# Reshaping a minibinder for a bacterial GNAT acetyltransferase

The target was a bacterial acetyltransferase of the GNAT family.

Target sequence: MNFDTRPYQPSDLLYLRQIYLASRTVAFTWESPQGYQLEDFDQATRDEVIWVAAVGDRPVGYISWWEPDNFVHHLFIDPHFTRRGIGSALLHSCLTQVGRPVSLKCVQRNTAAIAFYVSQGWWIVSTGHSPEGAYYRMVFDQE

Starting binder: MKKTMVIEVKPTKKGDKYLLSFKGRSGSWEASKVLFTKEQIEAILKGIEELGYEVEVVPEEKQ

Co-folded model of the target and the binder:
């Protein structure tokens, strides 16, 4: 397990675009069959704070945070690098830098992500609906 | 070193809906504020096991 977490830097862009595209294609098979574009990452994360997990100089995952709502927007890991503690490390990097409570939304069908967040100490506080479907709003409110 | 998650599943009066509680990092219970179907609970628990945790499901004690 030889990865480090760090702040985003401009040289990460192409890698993060690919991680975003690959993760959405694999993890959200229930979504519309419309194709995702690499540049969708740029719009999705505009003005967000990003931490990156990297093996050497190669990004293998990222977490994005929207400061105005204290909201975690994305947590995506390169599918070839899963099950190595990268998601937990990225969450830790973000959570040590931001206030409480921190919130996120997780589509109810994405049971793997829900299980992950529960395992990391997040809990479900409400439900809602979006174009992507029913979601849980989850919060982290611990030190 | 494998970690255990301790989870309580409580039936509700509706019969097909359940409340889920988790033991938090501080050792206190964190209860969900929404109801789950049995299928949703099974999927969440399976996901936690697939992450490498041992899941200990604690039954509700009866008085």
């Amino acid at each position: 397990m030889n990865f480090d977490t760090r702040p985003y830097q401009p040289s990460d862009l192409l890698y993060l675009r690919q991680i975003y595209l690959a993760s959405r294609t694999v993890a959200f098979t229930w979504e519309s069959p419309q194709g995702y574009q690499l540049e969708d990452f740029d719009q999705a994360t505009r003005d967000e704070v990003i931490w990156v997990a990297a093996v050497g100089d190669r990004p293998v995952g990222y977490i994005s945070w929207w400061e105005p709502d204290n909201f975690v927007h994305h947590l995506f890991i390169d599918p070839h690098f899963t099950r190595r503690g990268i998601g937990s490390a990225l969450l830790h990097s973000c959570l040590t830098q931001v206030g409480r409570p921190v919130s996120l939304k997780c589509v109810q069908r994405n049971t793997a992500a829900i299980a992950f967040y529960v395992s990391q100490g997040w809990w479900i506080v409400s439900t809602g609906h979006s174009p992507e479907g029913a979601y849980y709003r989850m919060v982290f409110d611990q030190e | 070193m494998k970690k255990t998650m301790v989870i309580e599943v409580k039936p509700t009066k509706k019969g097909d809906k359940y409340l889920l509680s988790f033991k938090g990092r501080s050792g206190s219970w964190e209860a969900s504020k929404v109801l789950f179907t049995k299928e949703q609970i099974e999927a969440i628990l399976k996901g936690i096991e697939e992450l490498g945790y041992e899941v200990e499901v604690v039954p509700e004690e009866k008085q």

Every structure and binding change here came from a computational model, and none was measured.

## Design 1: L51F

L51, in the binder's helix, rested against target F116. The predicted change in binding for L51F was a decrease. The variant had no reliable placement on the target, perhaps because a rigid ring did not fit where leucine had. The starting binder remained the incumbent.

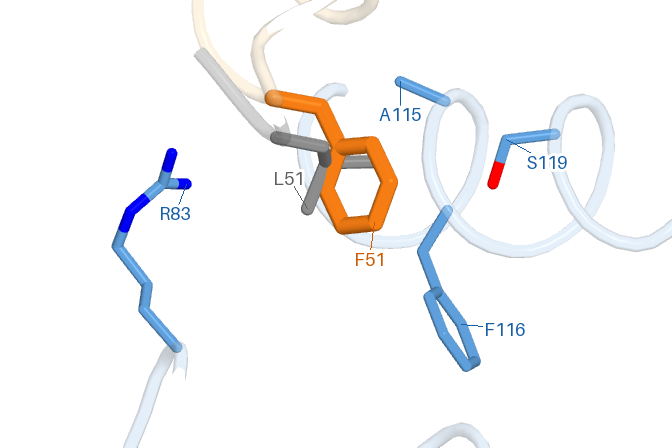
L51F beside target R83, A115, F116 and S119, with the old side chain gray, the new one orange and target residues blue. Here and below, any dashes link polar atoms that lie close in one sampled model; the text follows the consensus of the predictions, so the two can differ.

## Design 2: F36M

F36, on the binder's fourth strand, lay against target I124 and Y136. The F36M variant's affinity was estimated to be close to the incumbent's. Methionine held only I124, though its flexible, nonpolar chain apparently sufficed. F36 stayed.

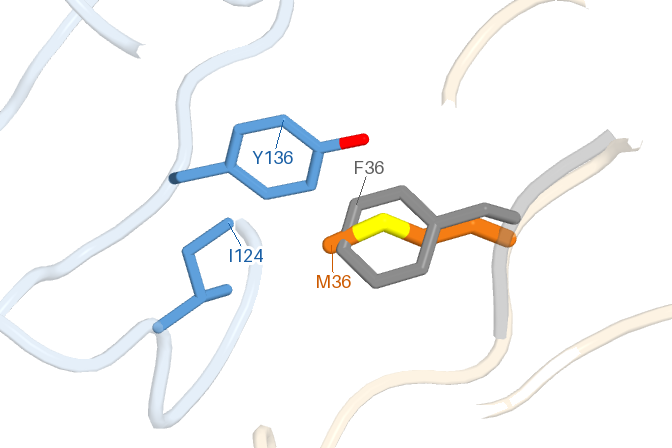
F36M beside target I124 and Y136.

## Design 3: I48M

The binder's helical I48 met target A115 and V118. The I48M variant was expected to bind less tightly than the incumbent. No dependable complex emerged, suggesting that this patch of target helix preferred isoleucine's compact, branched shape.

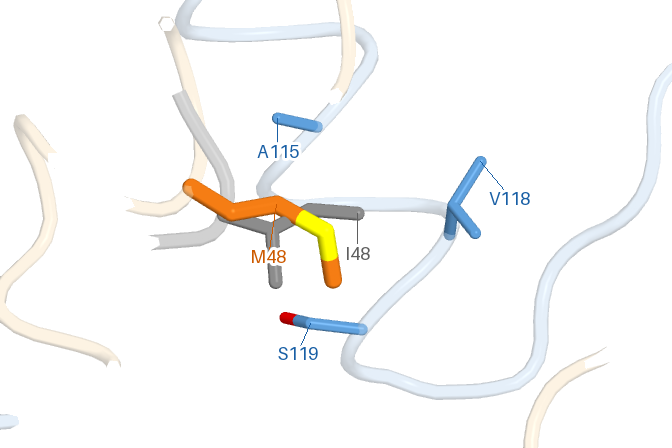
I48M near target A115, V118 and S119.

## Design 4: F36Y

This substitution added a hydroxyl to the binder ring touching target I124 and Y136. Taken alone, F36Y was predicted to loosen binding. Its placement was uncertain, possibly reflecting the cost of burying a polar group.

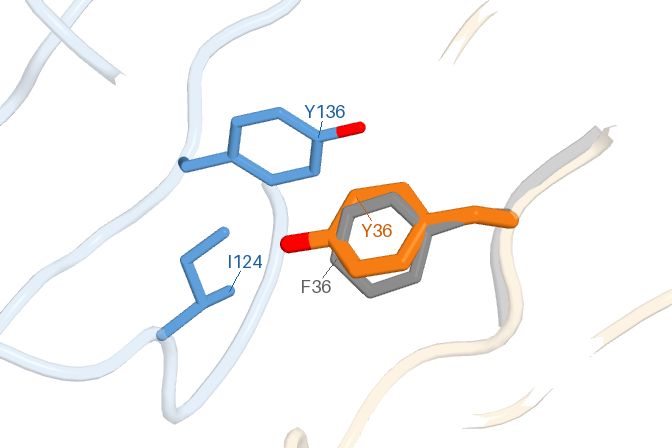
F36Y laid onto the earlier design's pose, beside target I124 and Y136.

## Design 5: E30R

E30, on the binder's third strand, leaned on target W123. The computed call for E30R was that binding went up. Arginine kept that contact, and its positive charge probably suited both the tryptophan ring and nearby target D141. This became the incumbent.

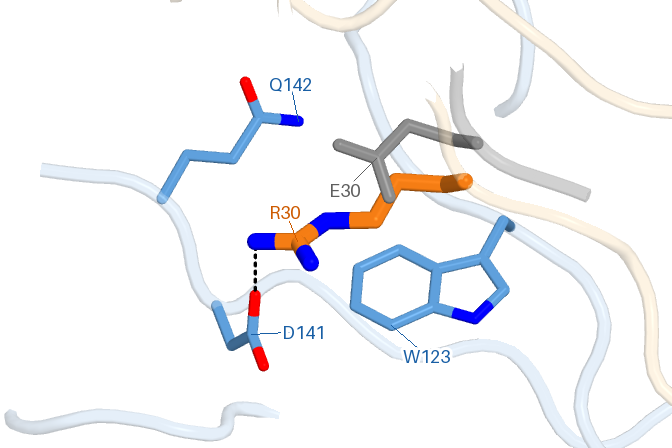
E30R with target W123, D141 and Q142.

## Design 6: G24L+Q40V

G24, on the binder's second strand, grazed target Q142, while helical Q40 hydrogen-bonded to target Y136. What G24L+Q40V did to modelled binding was strengthen it. Leucine settled against Q142, valine only brushed Y136, and binder R25 lost its backbone hydrogen bond to Q142. Added packing may have outweighed the lost bonds, but neither substitution was tested alone. Both were carried forward.

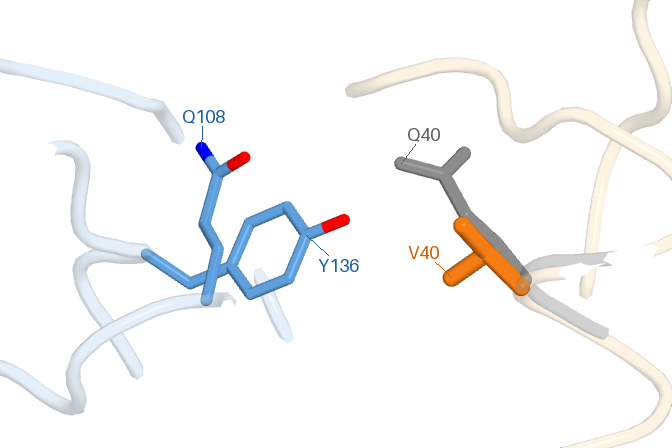
Q40V near target Q108 and Y136.

## Design 7: G47F

G47, in the binder's helix, scarcely reached target A115. The predicted change for G47F was a large decrease in binding. The complex could not be modelled with confidence, so perhaps this binder could not accommodate the added bulk.

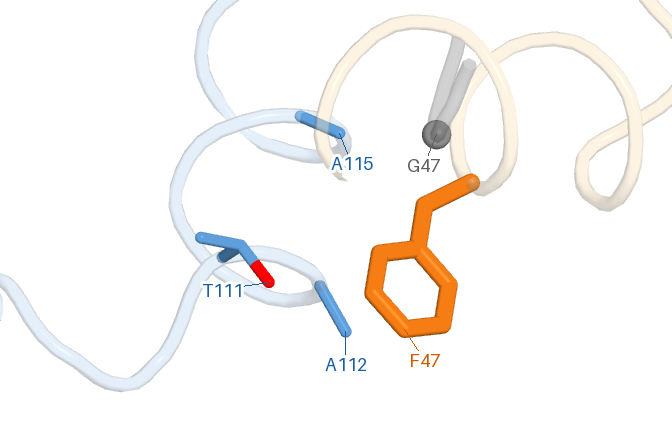
G47F beside target T111, A112 and A115.

## Design 8: F36Y

Tyrosine again replaced binder F36, which still touched target I124 and Y136. The variant's affinity was estimated to be far below the incumbent's. Again there was no trustworthy pose, consistent with a hydroxyl being unwelcome here.

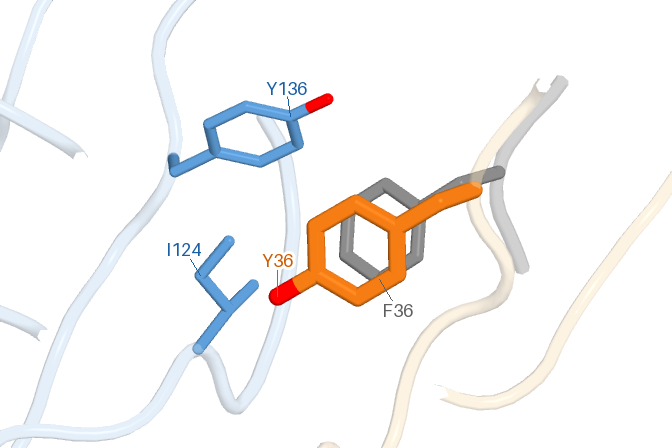
F36Y with target I124 and Y136.

## Design 9: K38E+I48L

In the binder's helix, K38 had no lasting target contact, while I48 met target A115 and V118. K38E+I48L was expected to bind less tightly than the incumbent. E38 found no partner either, L48 traded V118 for target S119, and binder F22 lost target G121. Altered packing seemed a likely cause, though the charge reversal could have contributed.

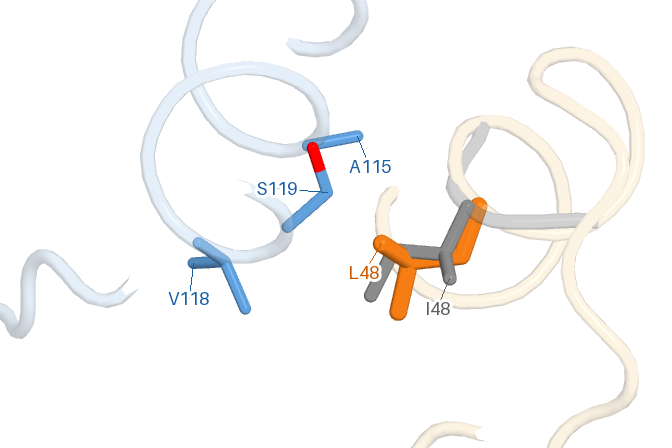
I48L near target A115, V118 and S119.

## Design 10: F22Q+S32N

F22, on the binder's second strand, covered target G121, W122 and W123, while loop residue S32 skimmed target I124. Taken as a pair, F22Q+S32N was predicted to tighten binding. Q22 hydrogen-bonded to the backbone of W122, and N32 to that of I124, which it also packed against. Binder E50 gained a backbone hydrogen bond with target R83. The two amides plausibly satisfied exposed backbone groups along the edge of a target strand. This became the incumbent.

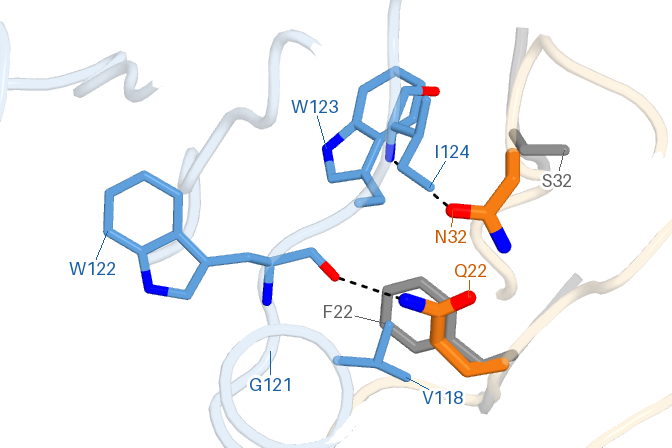
F22Q+S32N with target V118, G121, W122, W123 and I124.

## Design 11: M5P+F36V

M5, on the binder's first strand, touched target V118 and S119, and F36 touched target I124 and Y136. The computed call for M5P+F36V was that binding fell sharply. P5 kept only S119, and V36 hardly reached its partners. The binder shifted, its helix gaining some contacts but losing those of I48 with target A115 and L51 with target F116. Proline may have distorted the strand, valine may have left a gap, or both.

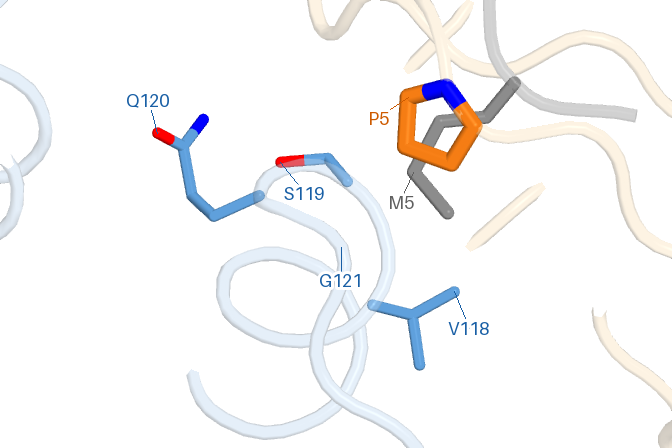
M5P near target V118, S119, Q120 and G121, with the old binder laid onto the new pose.

## Design 12: Y53A

Y53, in a binder loop, lay against target S119 and hydrogen-bonded to its backbone. What Y53A did to predicted binding was weaken it. Alanine made no stable contact, presumably being too short. Binder I48 picked up S119, but E50 lost its bond to target R83.

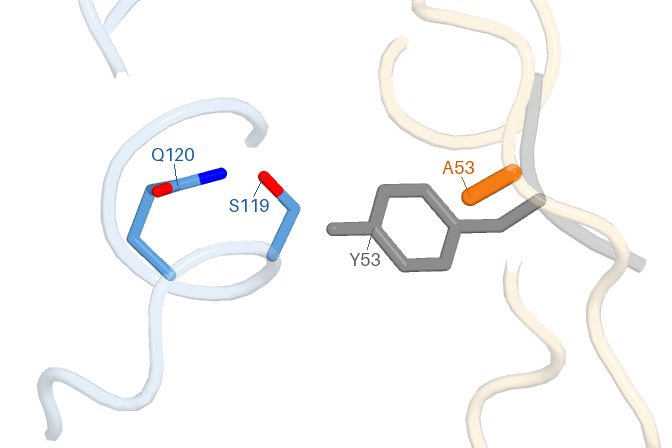
Y53A beside target S119 and Q120.

## Design 13: V34T+I48K

V34, on the binder's fourth strand, sat against target I124, T127 and Y136, and I48 against target A115 and V118. The predicted change for V34T+I48K was a steep drop in binding. No convincing arrangement emerged. Both substitutions put polar groups at largely nonpolar contacts, so either could have been responsible.

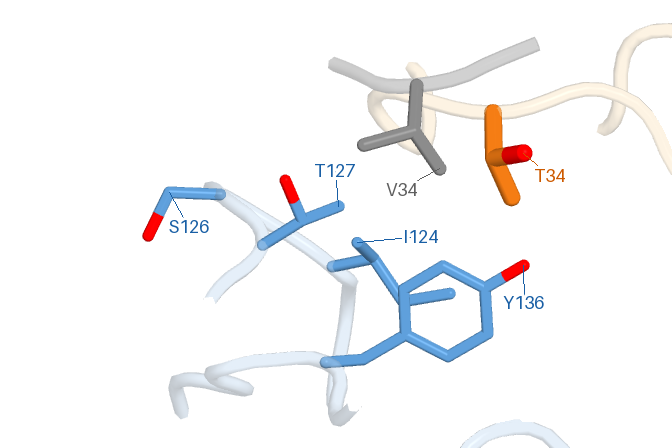
V34T among target I124, S126, T127 and Y136.

## Design 14: L24Y+K33I

Binder L24 touched target Q142. K33, in a binder loop, lay along target W123 and V125 and shared a backbone hydrogen bond with I124. Affinity for L24Y+K33I was estimated to be much lower than the incumbent's. Y24 kept Q142 and added packing and a hydrogen bond at target G121, while I33 kept the backbone bond but swapped W123 packing for I124. These contacts did not readily explain so large a loss.

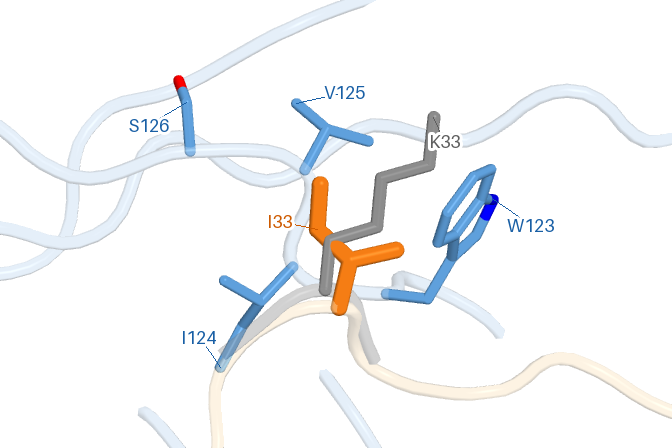
K33I beside target W123, I124, V125 and S126.

## Design 15: R30Y

Binder R30 rested on target W123 and formed a salt bridge with target D141. The R30Y variant was expected to bind far less tightly. Tyrosine touched and hydrogen-bonded to W123, but the salt bridge vanished, as did binder K33's contact with W123. With arginine outranking both glutamate and tyrosine, positive charge seemed to matter.

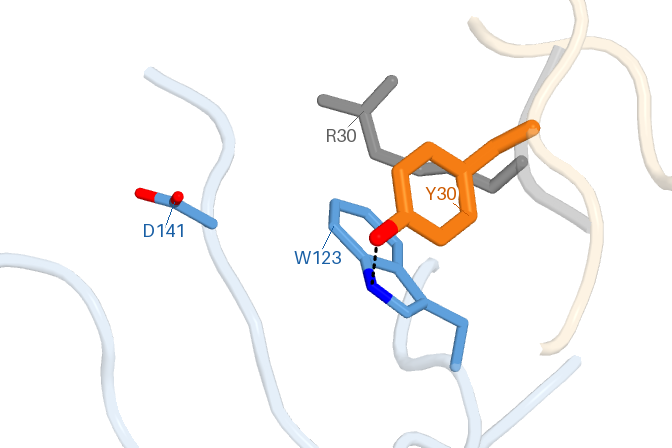
R30Y with target W123 and D141.

## Design 16: E50M

The binder's helical E50 made a backbone hydrogen bond with target R83. On its own, E50M was predicted to bind about as tightly as the incumbent. Methionine merely grazed R83, suggesting that the bond contributed little. E50 stayed.

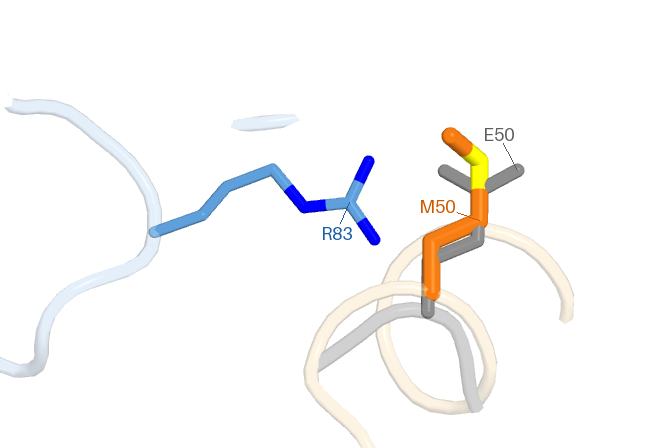
E50M beside target R83.

## Design 17: N32L

Binder N32 touched target I124 and hydrogen-bonded to its backbone. The computed call for N32L was that binding went down steeply. Leucine kept the packing but lost the bond, and binder Q22's bond to target W122 went too. Since the side chains are similar in size, the missing amide was the likely cause.

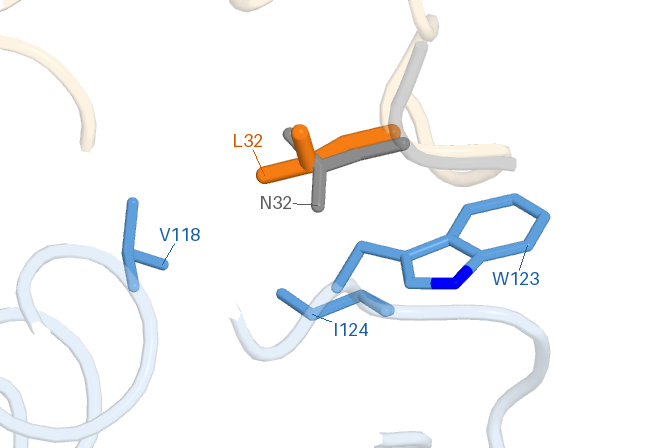
N32L near target V118, W123 and I124.

## Design 18: G47F

Phenylalanine again replaced binder G47, which still only brushed target A115. What G47F did to modelled binding was strengthen it. The ring spread over target T111, A112 and A115, whose small side chains probably left it room, and binder L24 gained target G121. Binder R30 lost its salt bridge, F36 lost target I124, and A43 lost target T111.

Only F22Q+S32N distinguished this variant from design 7, so that pair may have seated the binder in a way that admitted the ring. This became the incumbent.

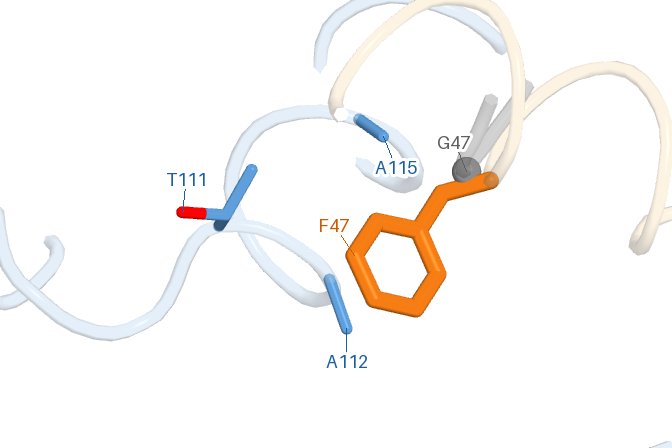
G47F with target T111, A112 and A115.

## Design 19: N32Q

This substitution lengthened binder N32, which touched target I124 and bonded to its backbone, by one carbon. The predicted change for N32Q was a large decrease in binding. Glutamine bonded to the backbones of target W122 and I124 and touched V118 and W123, but the binder shifted. Although R30 regained its salt bridge and F36 gained packing, binder M5 and Q22 lost target V118, and Q22 lost its W122 bond. The longer amide apparently displaced its neighbors.

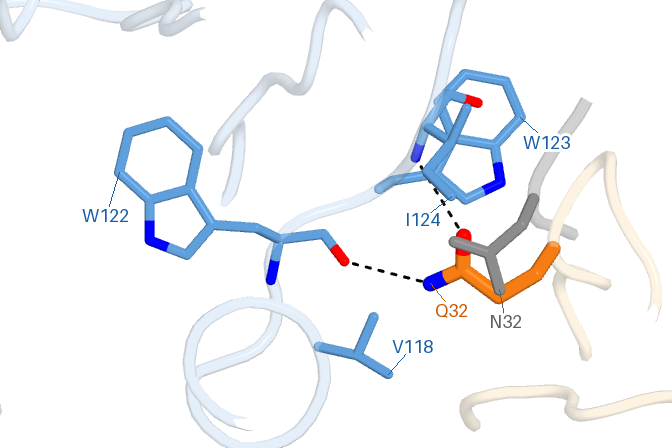
N32Q among target V118, W122, W123 and I124.

## What this target wants from a binder

Design 18 was the best overall, carrying F22Q+L24 in place of the original F22 and G24, along with E30R+S32N+Q40V+G47F. It had a confidently modelled interface and was predicted to bind far better than the start.

Final binder: MKKTMVIEVKPTKKGDKYLLSQKLRSGSWRANKVLFTKEVIEAILKFIEELGYEVEVVPEEKQ

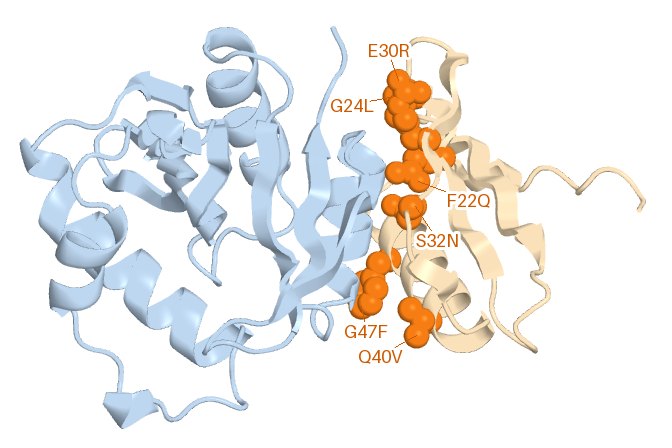
The final complex, with the target pale blue, the binder pale orange and side chains that differ from the start as orange spheres.

Along target W122 to V125, the predictions favored hydrogen bonds to the backbone, supplied by binder Q22, N32 and the main chain of K33. Position 32 appeared to need both asparagine's amide and its length. Arginine was preferred at binder position 30, against target W123, even though its salt bridge did not persist. Nearby, binder V34 and F36 gave nonpolar cover to target I124 and Y136, with methionine tolerated at 36.

Along the target helix from T111 to Q120, they favored fitted hydrophobic side chains: binder M5, I44, I48 and L51, with Y53 adding hydrogen bonds. F47 helped only once Q22 and N32 were present.

The predictions argued against tyrosine at binder positions 30 and 36, leucine or glutamine at 32, methionine at 48, phenylalanine at 51 and alanine at 53. Proline in the first strand and polar groups at 34 and 48 also looked risky, though these were tested only in pairs.